Fitting a nanobody to a charged helical surface

A surface that mixes charged and nonpolar side chains poses a double problem: a binder must cover the greasy patches while compensating any charges it takes out of water. The target here, a SWIM-type domain-containing protein, presents such a site, built mostly from helices. All structures and effects on binding described here are computed predictions, not measurements.

Target sequence: MSMNKISWKTRRKAYWLFKNGKVKKEIESPKRIHFTILNDTEDKQVMYDKNKDSWSCDCRYYALKLKDCSHILASKLFMEEEENAG

Starting nanobody: EVQLVESGGGLVQPGGSLRLSCAASGFTFSIALMSWVRQAPGKGLEWVATIDAAFGLIYYVDSVKGRFTISRDNAKKSLYLQMNSLRAEDTAVYYCARIRRLGLPPIPLDAITHRGQGTLVTVSS

Here is the predicted structure of the unmutated complex.
């Protein structure tokens, strides 16, 4: 399995999005969690599939690379914080 | 309910190796910040290693660098610690721990939210 290293720029943007309140959890169902990542031009939609333990995003980076974008990483940070608070 | 169950401890000679496992359930393992901590007889808890799978970062206490390797398998919801070149001072009960991300280096023991029952590692001289 090849290792997918996340770039420094992507990690920094994910932290910025999370710390600045740009992640909103819209809906959680038994199978899926949906997040909106607030953006000045166009909000991005992130989905977590609980059964497959897989993440997706409607942004161009994810569509082209199929790798974790800053939006997915920010949503992971949000979800981790939420689960630790519970 | 969060559950963490450690296994793989035992008696080993100095210079030997052991692999510890931790089975996790009750939380989203693939995004969790996870650590191994240990407690030597008569001592307090000592942080050993942390894996931040979301960002691909791994940290070790200096005393185990080059000898221990932390890893995880998200499909099996399992955390591992490969311990090589074991020394008498590695004798301890080892705990798998779920920790909070506090925005600081992942060392503080008060960041532990959950830990298992522990598995005993004895390195006999």
């Amino acid at each position: 399995m090849s290792m997918n290293k996340i770039s420094w720029k992507t990690r920094r943007k994910a932290y910025w999005l999370f710390k600045n309140g740009k992640v909103k959890k819209e809906i959680e169902s038994p199978k899926r969690i949906h997040f909106t990542i607030l953006n000045d031009t166009e909000d991005k939609q992130v989905m977590y599939d609980k059964n497959k333990d897989s993440w997706s995003c409607d942004c161009r980076y994810y569509a082209l690379k199929l790798k974790d974008c800053s939006h997915i990483l920010a949503s992971k940070l949000f979800m981790e914080e939420e689960e630790n608070a519970g | 309910e969060v559950q963490l169950v450690e296994s793989g401890g035992g008696l080993v000679q100095p210079g030997g190796s052991l692999r510890l496992s931790c089975a996790a359930s009750g939380f989203t393992f693939s995004i969790a910040l996870m650590s191994w901590v240990r407690q030597a007889p008569g001592k307090g808890l000592e942080w050993v290693a942390t894996i931040d799978a979301a960002f691909g970062l791994i940290y070790y206490v200096d005393s185990v660098k080059g000898r221990f390797t932390i890893s995880r398998d998200n499909a099996k919801k399992s955390l591992y610690l490969q311990m090589n070149s074991l020394r008498a001072e590695d004798t301890a009960v080892y705990y798998c721990a779920r920790i909070r991300r506090l925005g600081l280096p992942p060392i503080p023991l008060d960041a532990i939210t959950h830990r298992g029952q522990g598995t005993l590692v004895t390195v006999s001289s």

Numbering runs sequentially along each chain, without an antibody scheme. In the starting binder's CDR1 loop, Thr28 rests on target Met79 and hydrogen-bonds to target Glu83, Ser30 hydrogen-bonds to target Asp53, and Ile31 lies against target Lys76, Met79 and Glu80. In CDR2, Phe55 covers target Arg11, Tyr15, Leu73 and Leu77. In CDR3, Arg98 and Arg101 form salt bridges with target Glu83 and Glu80, respectively. Each variant is made from, and compared with, the reference, meaning the best design so far.

1. Here R98K+R101H is examined. Predicted binding to the target is diminished. Binder Arg98 pairs with target Glu83 and hydrogen-bonds to target Asn84, while binder Arg101 lies on target Leu77 and pairs with Glu80. The variant has no reliable pose, but lysine offers fewer hydrogen bonds and histidine is shorter and mostly neutral, so either could weaken the pairing. The start remains the reference.

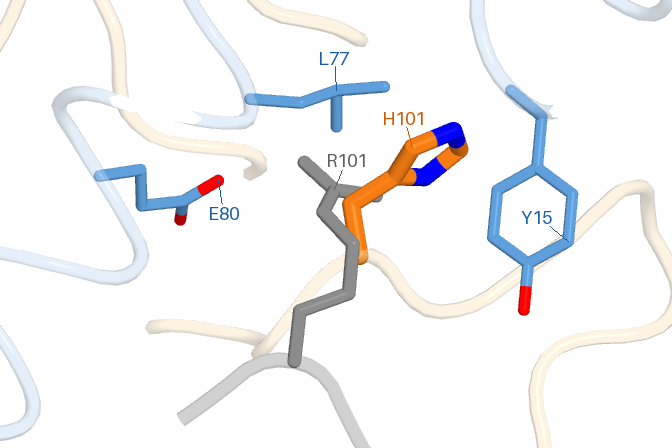
R101H is shown with the old side chain gray, the new one orange, and target Tyr15, Leu77 and Glu80 blue. Only one of the repeated predictions is pictured each time, with dashes for its possible hydrogen bonds; the text goes by what most predictions agree on, which may be fewer bonds.

2. The predicted effect of I31L+R101K on target engagement is a large reduction, and the variant cannot be placed with confidence. Both substitutions preserve chemical class. Shape may therefore matter, either in the branching of binder Ile31 against target Lys76, Met79 and Glu80, or in the guanidinium group that binder Arg101 offers to Glu80.

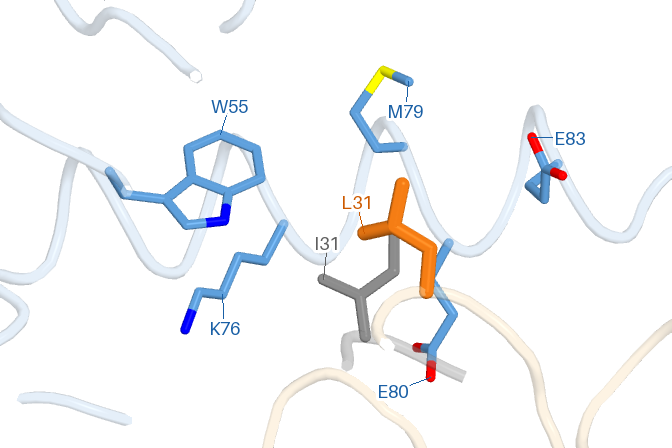
I31L is shown among target Trp55, Lys76, Met79, Glu80 and Glu83.

3. If the binder takes on S30D+L33Y, its engagement is expected to be severely impaired. Binder Ser30 hydrogen-bonds to target Asp53, where an aspartate would plausibly be repelled. Binder Leu33 only grazes target Glu80, and tyrosine may be too bulky there. The new contacts are uncertain, so both explanations are inferences.

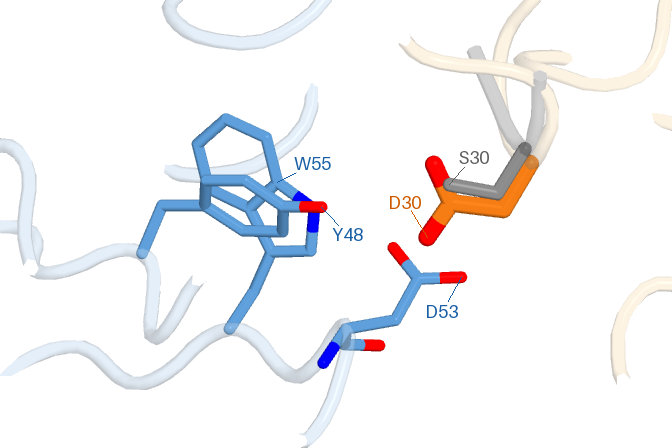
S30D is laid onto the reference pose near target Tyr48, Asp53 and Trp55.

4. With T28R+R98Q in place, predicted binding is far weaker than for the reference. Both original side chains engage target Glu83. No dependable pose emerges, but a long arginine is unlikely to reproduce threonine's close hydrogen bond, and neutral glutamine cannot form a salt bridge.

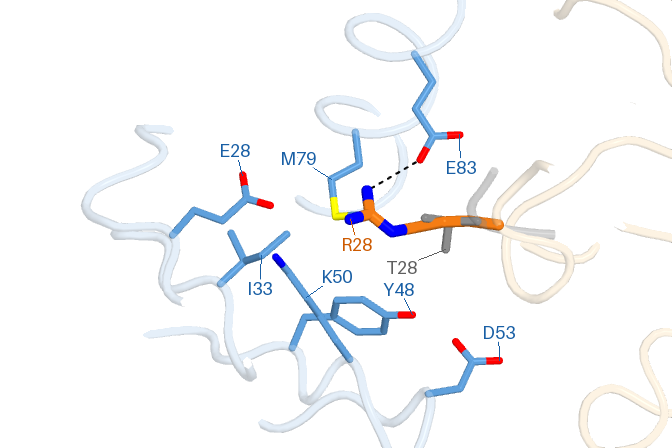
T28R is shown with nearby target residues, including Tyr48, Asp53, Met79 and Glu83.

5. The S30H+T113W variant's modelled binding falls far short of the reference. Rings replace small hydroxyl side chains at binder Ser30, the partner of target Asp53, and binder Thr113, which just brushes target Asn84. The variant's placement is unresolved, and the contacts do not show which substitution is responsible.

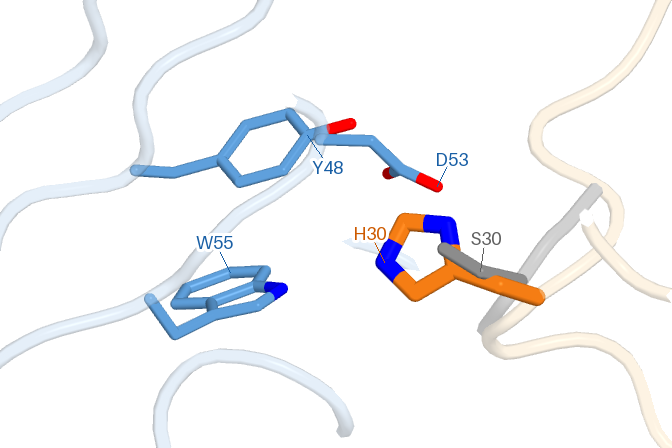
S30H is shown beside target Tyr48, Asp53 and Trp55.

6. Here I31L+R101G is examined. Computed binding is greatly diminished, leaving no trustworthy pose. Glycine removes the binder side chain that covers target Leu77 and pairs with Glu80. Leucine may also disturb the fit around target Met79, so the costs cannot be separated.

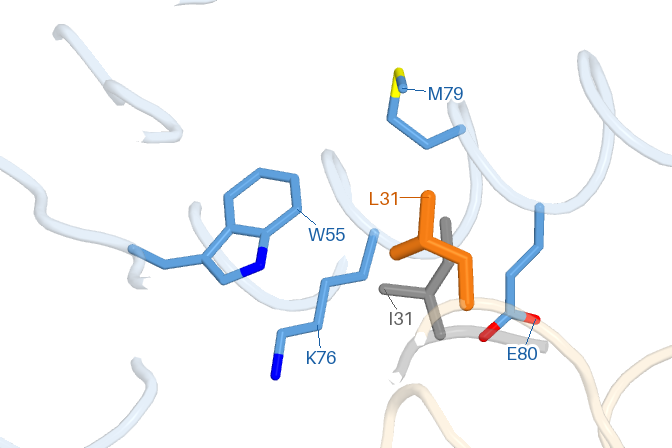
I31L is shown against target Trp55, Lys76, Met79 and Glu80.

7. L33I+L104G leaves predicted target engagement comparable to the reference. Binder Ile33 settles against target Glu80, which leucine scarcely reaches, while binder position 104 makes no persistent contact as either leucine or glycine. These peripheral positions appear to tolerate the substitutions, but neither is carried forward.

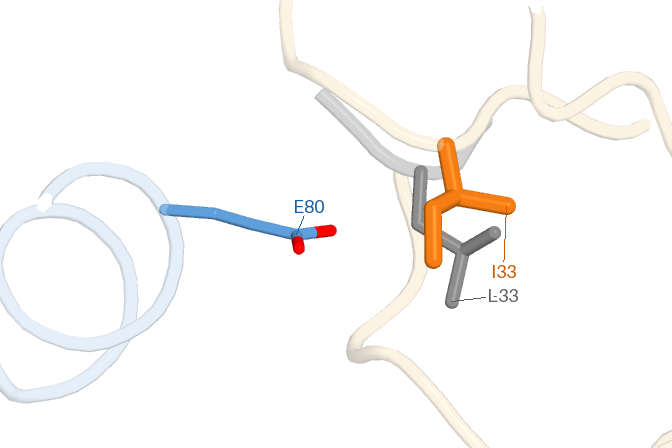
L33I is shown next to target Glu80.

8. If the binder takes on R98K+R100S+R101G, its engagement is predicted to be severely impaired. These CDR3 arginines meet target Glu83, Asn84, Leu77 and Glu80. The new arrangement is uncertain, but losing reach and positive charge opposite an acidic helix is a likely cause.

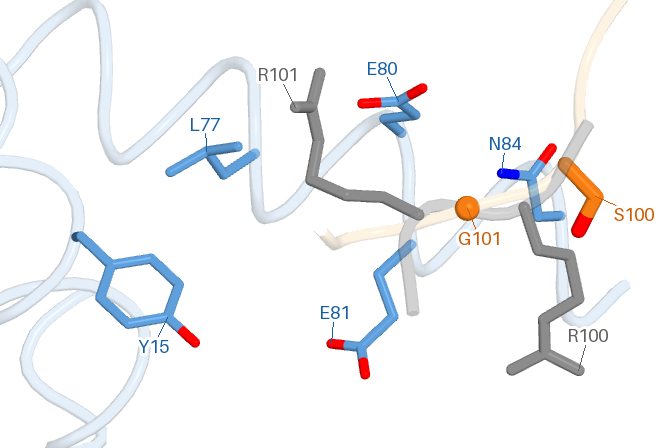
R101G and R100S are shown with target Tyr15, Leu77, Glu80, Glu81 and Asn84.

9. With T28R+F55S+I99T in place, modelled binding is far weaker, and the pose is poorly defined. Serine probably cannot cover target Leu73 and Leu77 as binder Phe55 does. The binder also loses the Thr28 hydroxyl that bonds to target Glu83, whereas its Ile99 has only glancing contacts to lose. The start is still the reference.

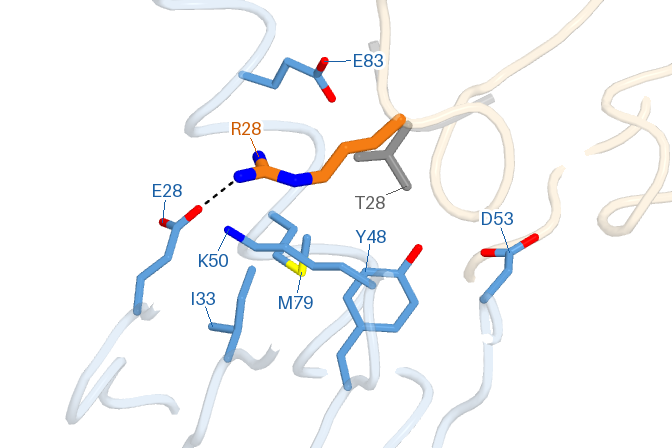
T28R is shown amid target residues including Tyr48, Lys50, Asp53, Met79 and Glu83.

10. The S30Y+L57M variant outperforms the reference in predicted binding. Binder position 30 trades its hydrogen bond to target Asp53 for packing against target Tyr48, and binder Met57 reaches target Arg11, where leucine had no lasting contact. The pose also shifts: binder Thr28 moves its packing from target Met79 to Glu83, binder Arg98 exchanges its salt bridge for a hydrogen bond to the Glu83 backbone, and binder Asp52 approaches the like charge of target Glu80. The added packing may outweigh the electrostatic costs. This variant becomes the reference.

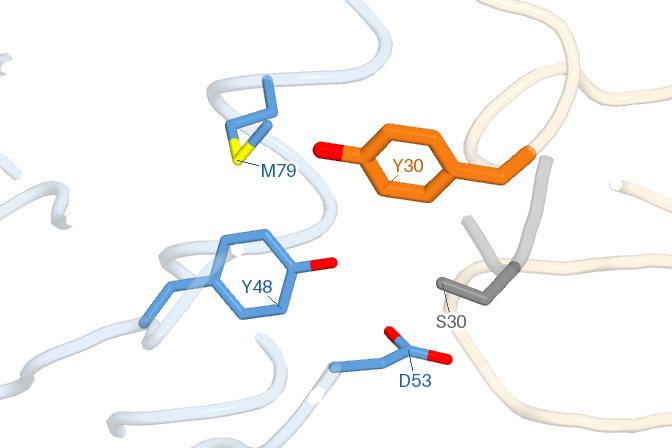
S30Y is shown with target Tyr48, Asp53 and Met79.

11. Here Y30S+I99G is examined. Predicted binding is diminished. Binder Ser30 regains target Asp53 at the expense of Tyr48, and the pose shifts, returning binder Thr28 to target Met79. Binder Leu33 gains a backbone hydrogen bond to target Glu80, but binder Arg98 loses its bond to target Glu83. Binder position 99 hardly meets the target either way, although glycine there might loosen CDR3. The reference is unchanged.

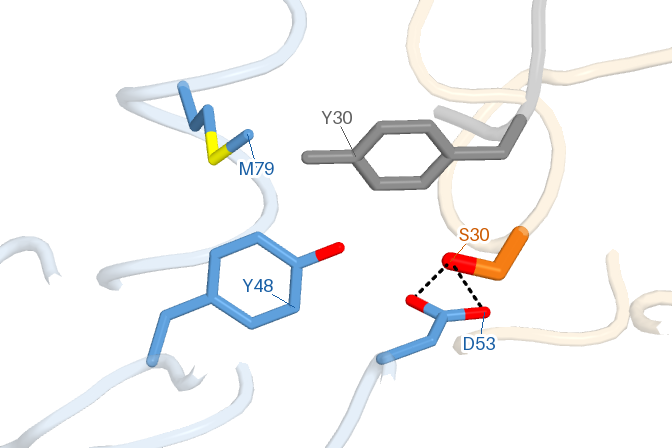
Y30S is shown with target Tyr48, Asp53 and Met79.

12. The computed effect of Y30F+A54D+M57F on engagement is a large reduction, with no settled pose. Binder Ala54 sits against target Lys76, and aspartate might crowd that spot or be repelled by target Glu80. The phenylalanines could also alter packing against target Tyr48 and Arg11.

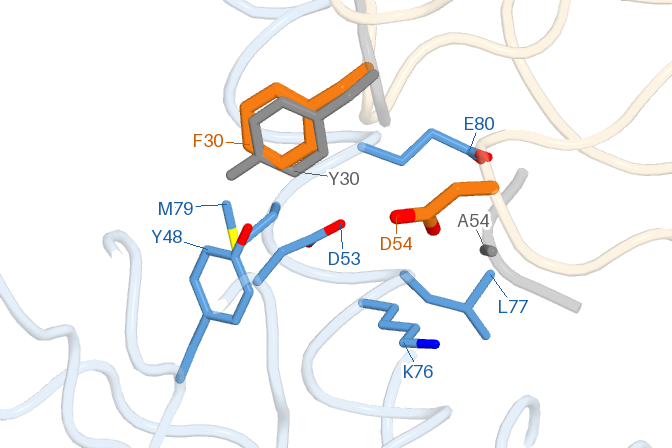
A54D and Y30F are laid onto the reference pose near target Tyr48, Asp53, Lys76 and Glu80.

13. If the binder takes on R101F+G103V, its engagement is expected to fall sharply. Binder Arg101 now lies across target Tyr15, Leu77 and Glu80. Phenylalanine could supply packing but not the salt bridge to Glu80, and valine may restrict the loop where binder Gly103 skims target Tyr15. No reliable pose is available to check either idea.

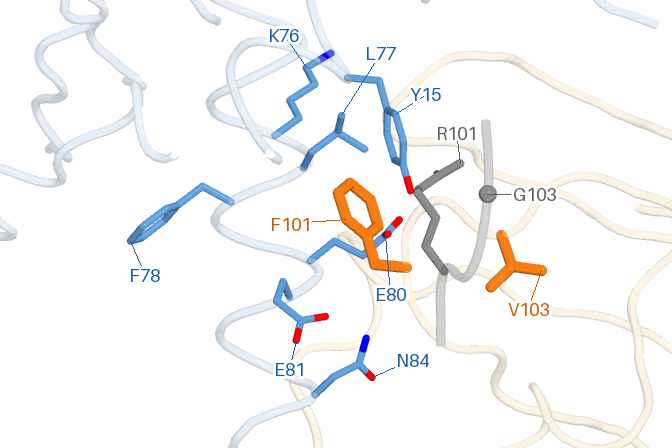
R101F and G103V are laid onto the reference pose near target Tyr15, Leu77, Glu80 and Glu81.

14. With M57L+A111G in place, predicted binding is stronger than for the reference. Binder Leu57 rests against target Arg11 just as methionine does, and binder position 111 has no stable target contact before or after. The contacts do not explain the gain. Both substitutions pass into the new reference.

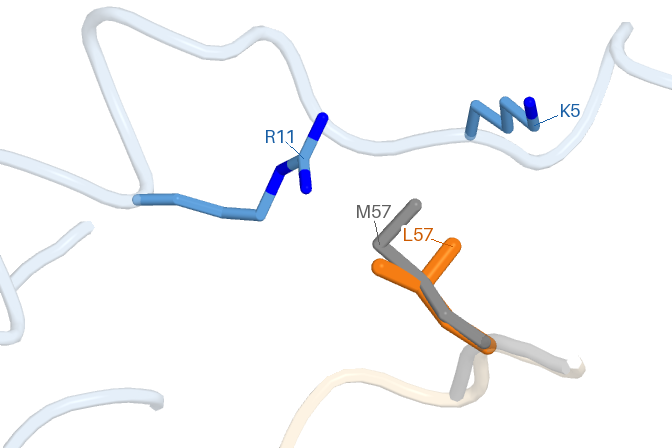
M57L is shown beside target Lys5 and Arg11.

15. The F27R+Y59Q+R101K variant greatly underperforms the reference in modelled binding, and its placement is uncertain. Binder Phe27 and Tyr59 only graze target Glu83 and Arg11, respectively, whereas binder Arg101 both packs and pairs with target Glu80. Lysine may be an inadequate replacement, though the lost aromatic rings could also support the binder's own loops.

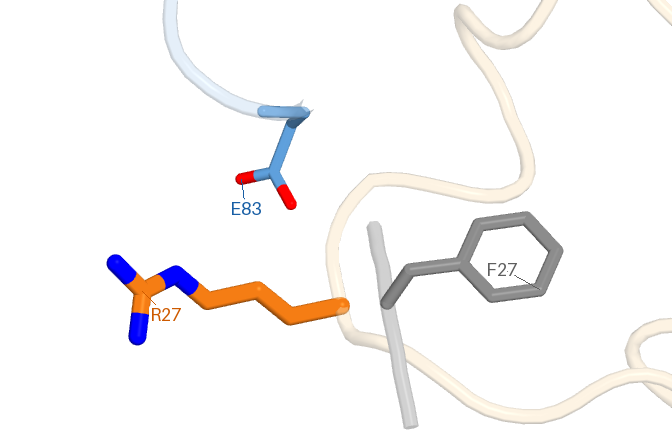
F27R is laid onto the reference pose beside target Glu83.

16. Here A54Y+R100E+R101N is examined. Predicted binding is greatly diminished, with no clear pose. In the reference, binder Arg100 and Arg101 form salt bridges with target Glu81 and Glu80. Reversing one charge and removing the other probably suits this acidic patch poorly, and tyrosine may not fit where binder Ala54 meets target Lys76.

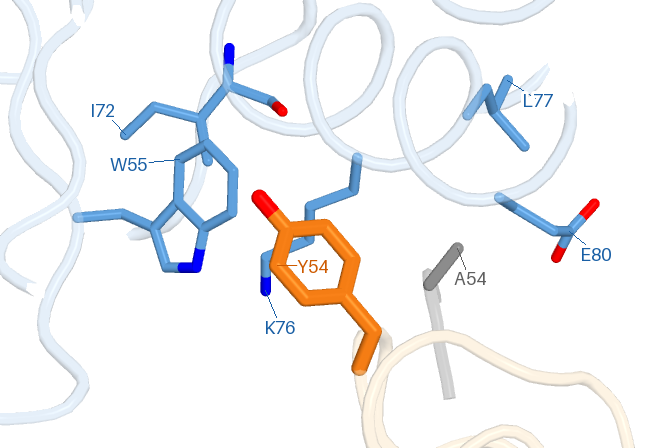
A54Y is laid onto the reference pose among target Trp55, Ile72, Lys76, Leu77 and Glu80.

17. Y30S+F55L+P105I improves predicted target engagement relative to the reference. Binder Leu55 keeps phenylalanine's packing against target Arg11, Leu73 and Leu77, and the backbones of binder Leu55 and Gly56 now hydrogen-bond to Arg11, perhaps because the smaller side chain lets CDR2 approach. Binder Ser30 bonds to target Asp53 in place of tyrosine's contacts with Tyr48 and Met79. Binder Thr28 moves its packing back to target Met79, and binder Ile31 gains target Trp55. Binder Asp52 is no longer close to target Glu80, although binder Ala54 loses target Lys76. Binder position 105 still only brushes target Trp8. No substitution can be credited alone, and all are kept.

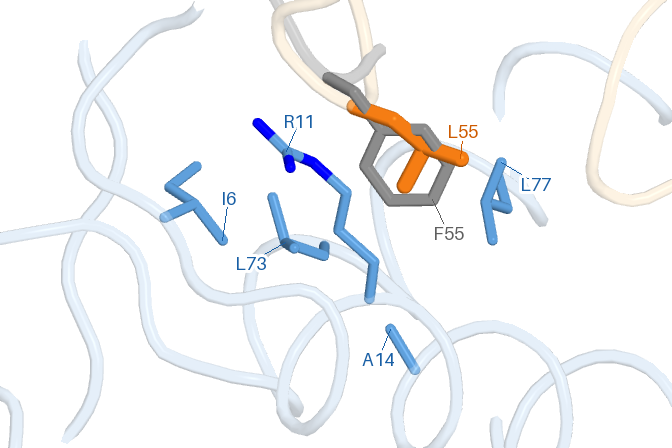
F55L is shown among target Ile6, Arg11, Ala14, Leu73 and Leu77.

18. If the binder takes on L57W+I58D+R100E, its engagement is predicted to be severely impaired, and no pose is well supported. Tryptophan may overfill the space where binder Leu57 meets target Trp8 and Arg11. Binder Ile58 scarcely reaches target Met1, but binder Arg100 rests on target Asn84, so glutamate there would probably face the acidic helix. The reference stands.

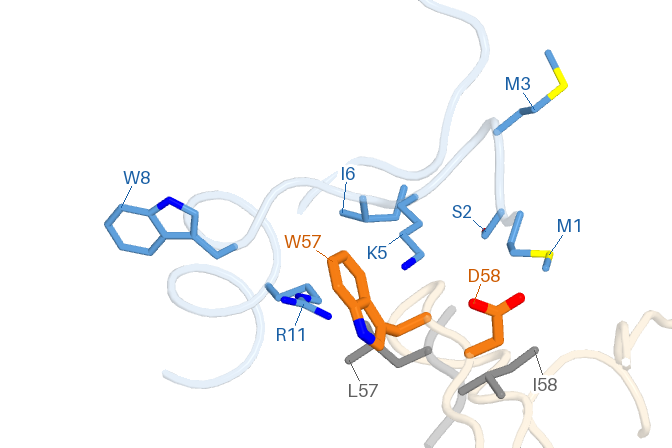
L57W and I58D are shown with target residues including Met1, Ile6, Trp8 and Arg11.

The best design overall is variant 17, which differs from the start by F55L+P105I+A111G. Its predicted binding is far better than that of the start, and its interface is modelled with confidence.

Final sequence: EVQLVESGGGLVQPGGSLRLSCAASGFTFSIALMSWVRQAPGKGLEWVATIDAALGLIYYVDSVKGRFTISRDNAKKSLYLQMNSLRAEDTAVYYCARIRRLGLIPIPLDGITHRGQGTLVTVSS

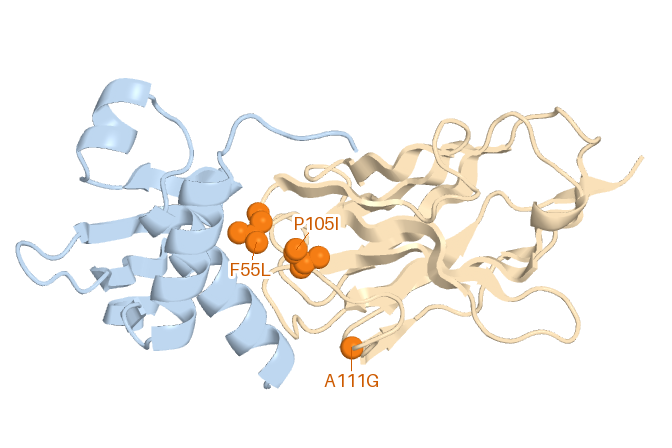
The whole final complex is shown with the target pale blue, the binder pale orange, and the side chains that differ from the start as orange spheres.

Against this target, the predictions favor positive charge facing the acidic helix and compact nonpolar side chains beside it. Binder Arg101 supplies both packing against target Leu77 and a salt bridge to Glu80. Every variant that replaces it fares worse, even with lysine, although none changes it alone. Keeping binder Arg98 and Arg100 is favored with the same caveat. In CDR1, the favored arrangement has Thr28 hydrogen-bonding to target Glu83 and Ile31 nestled among target Trp55, Lys76, Met79 and Glu80. Binder position 30 can use serine toward target Asp53 or tyrosine toward target Tyr48, depending on the rest of the design.

In CDR2, the predictions favor leucine at position 55 over target Leu73 and Leu77, leucine at 57 against target Trp8 and Arg11, and a backbone able to hydrogen-bond to Arg11. Binder Tyr60 adds packing against target Met1, as does binder Leu104 against target Trp8 and Tyr15. Judging from combined substitutions, the predictions disfavor acidic residues at binder positions 30, 54, 58 and 100, arginine at 28, leucine at 31, serine at 55, and bulky aromatic rings at 54 and 57.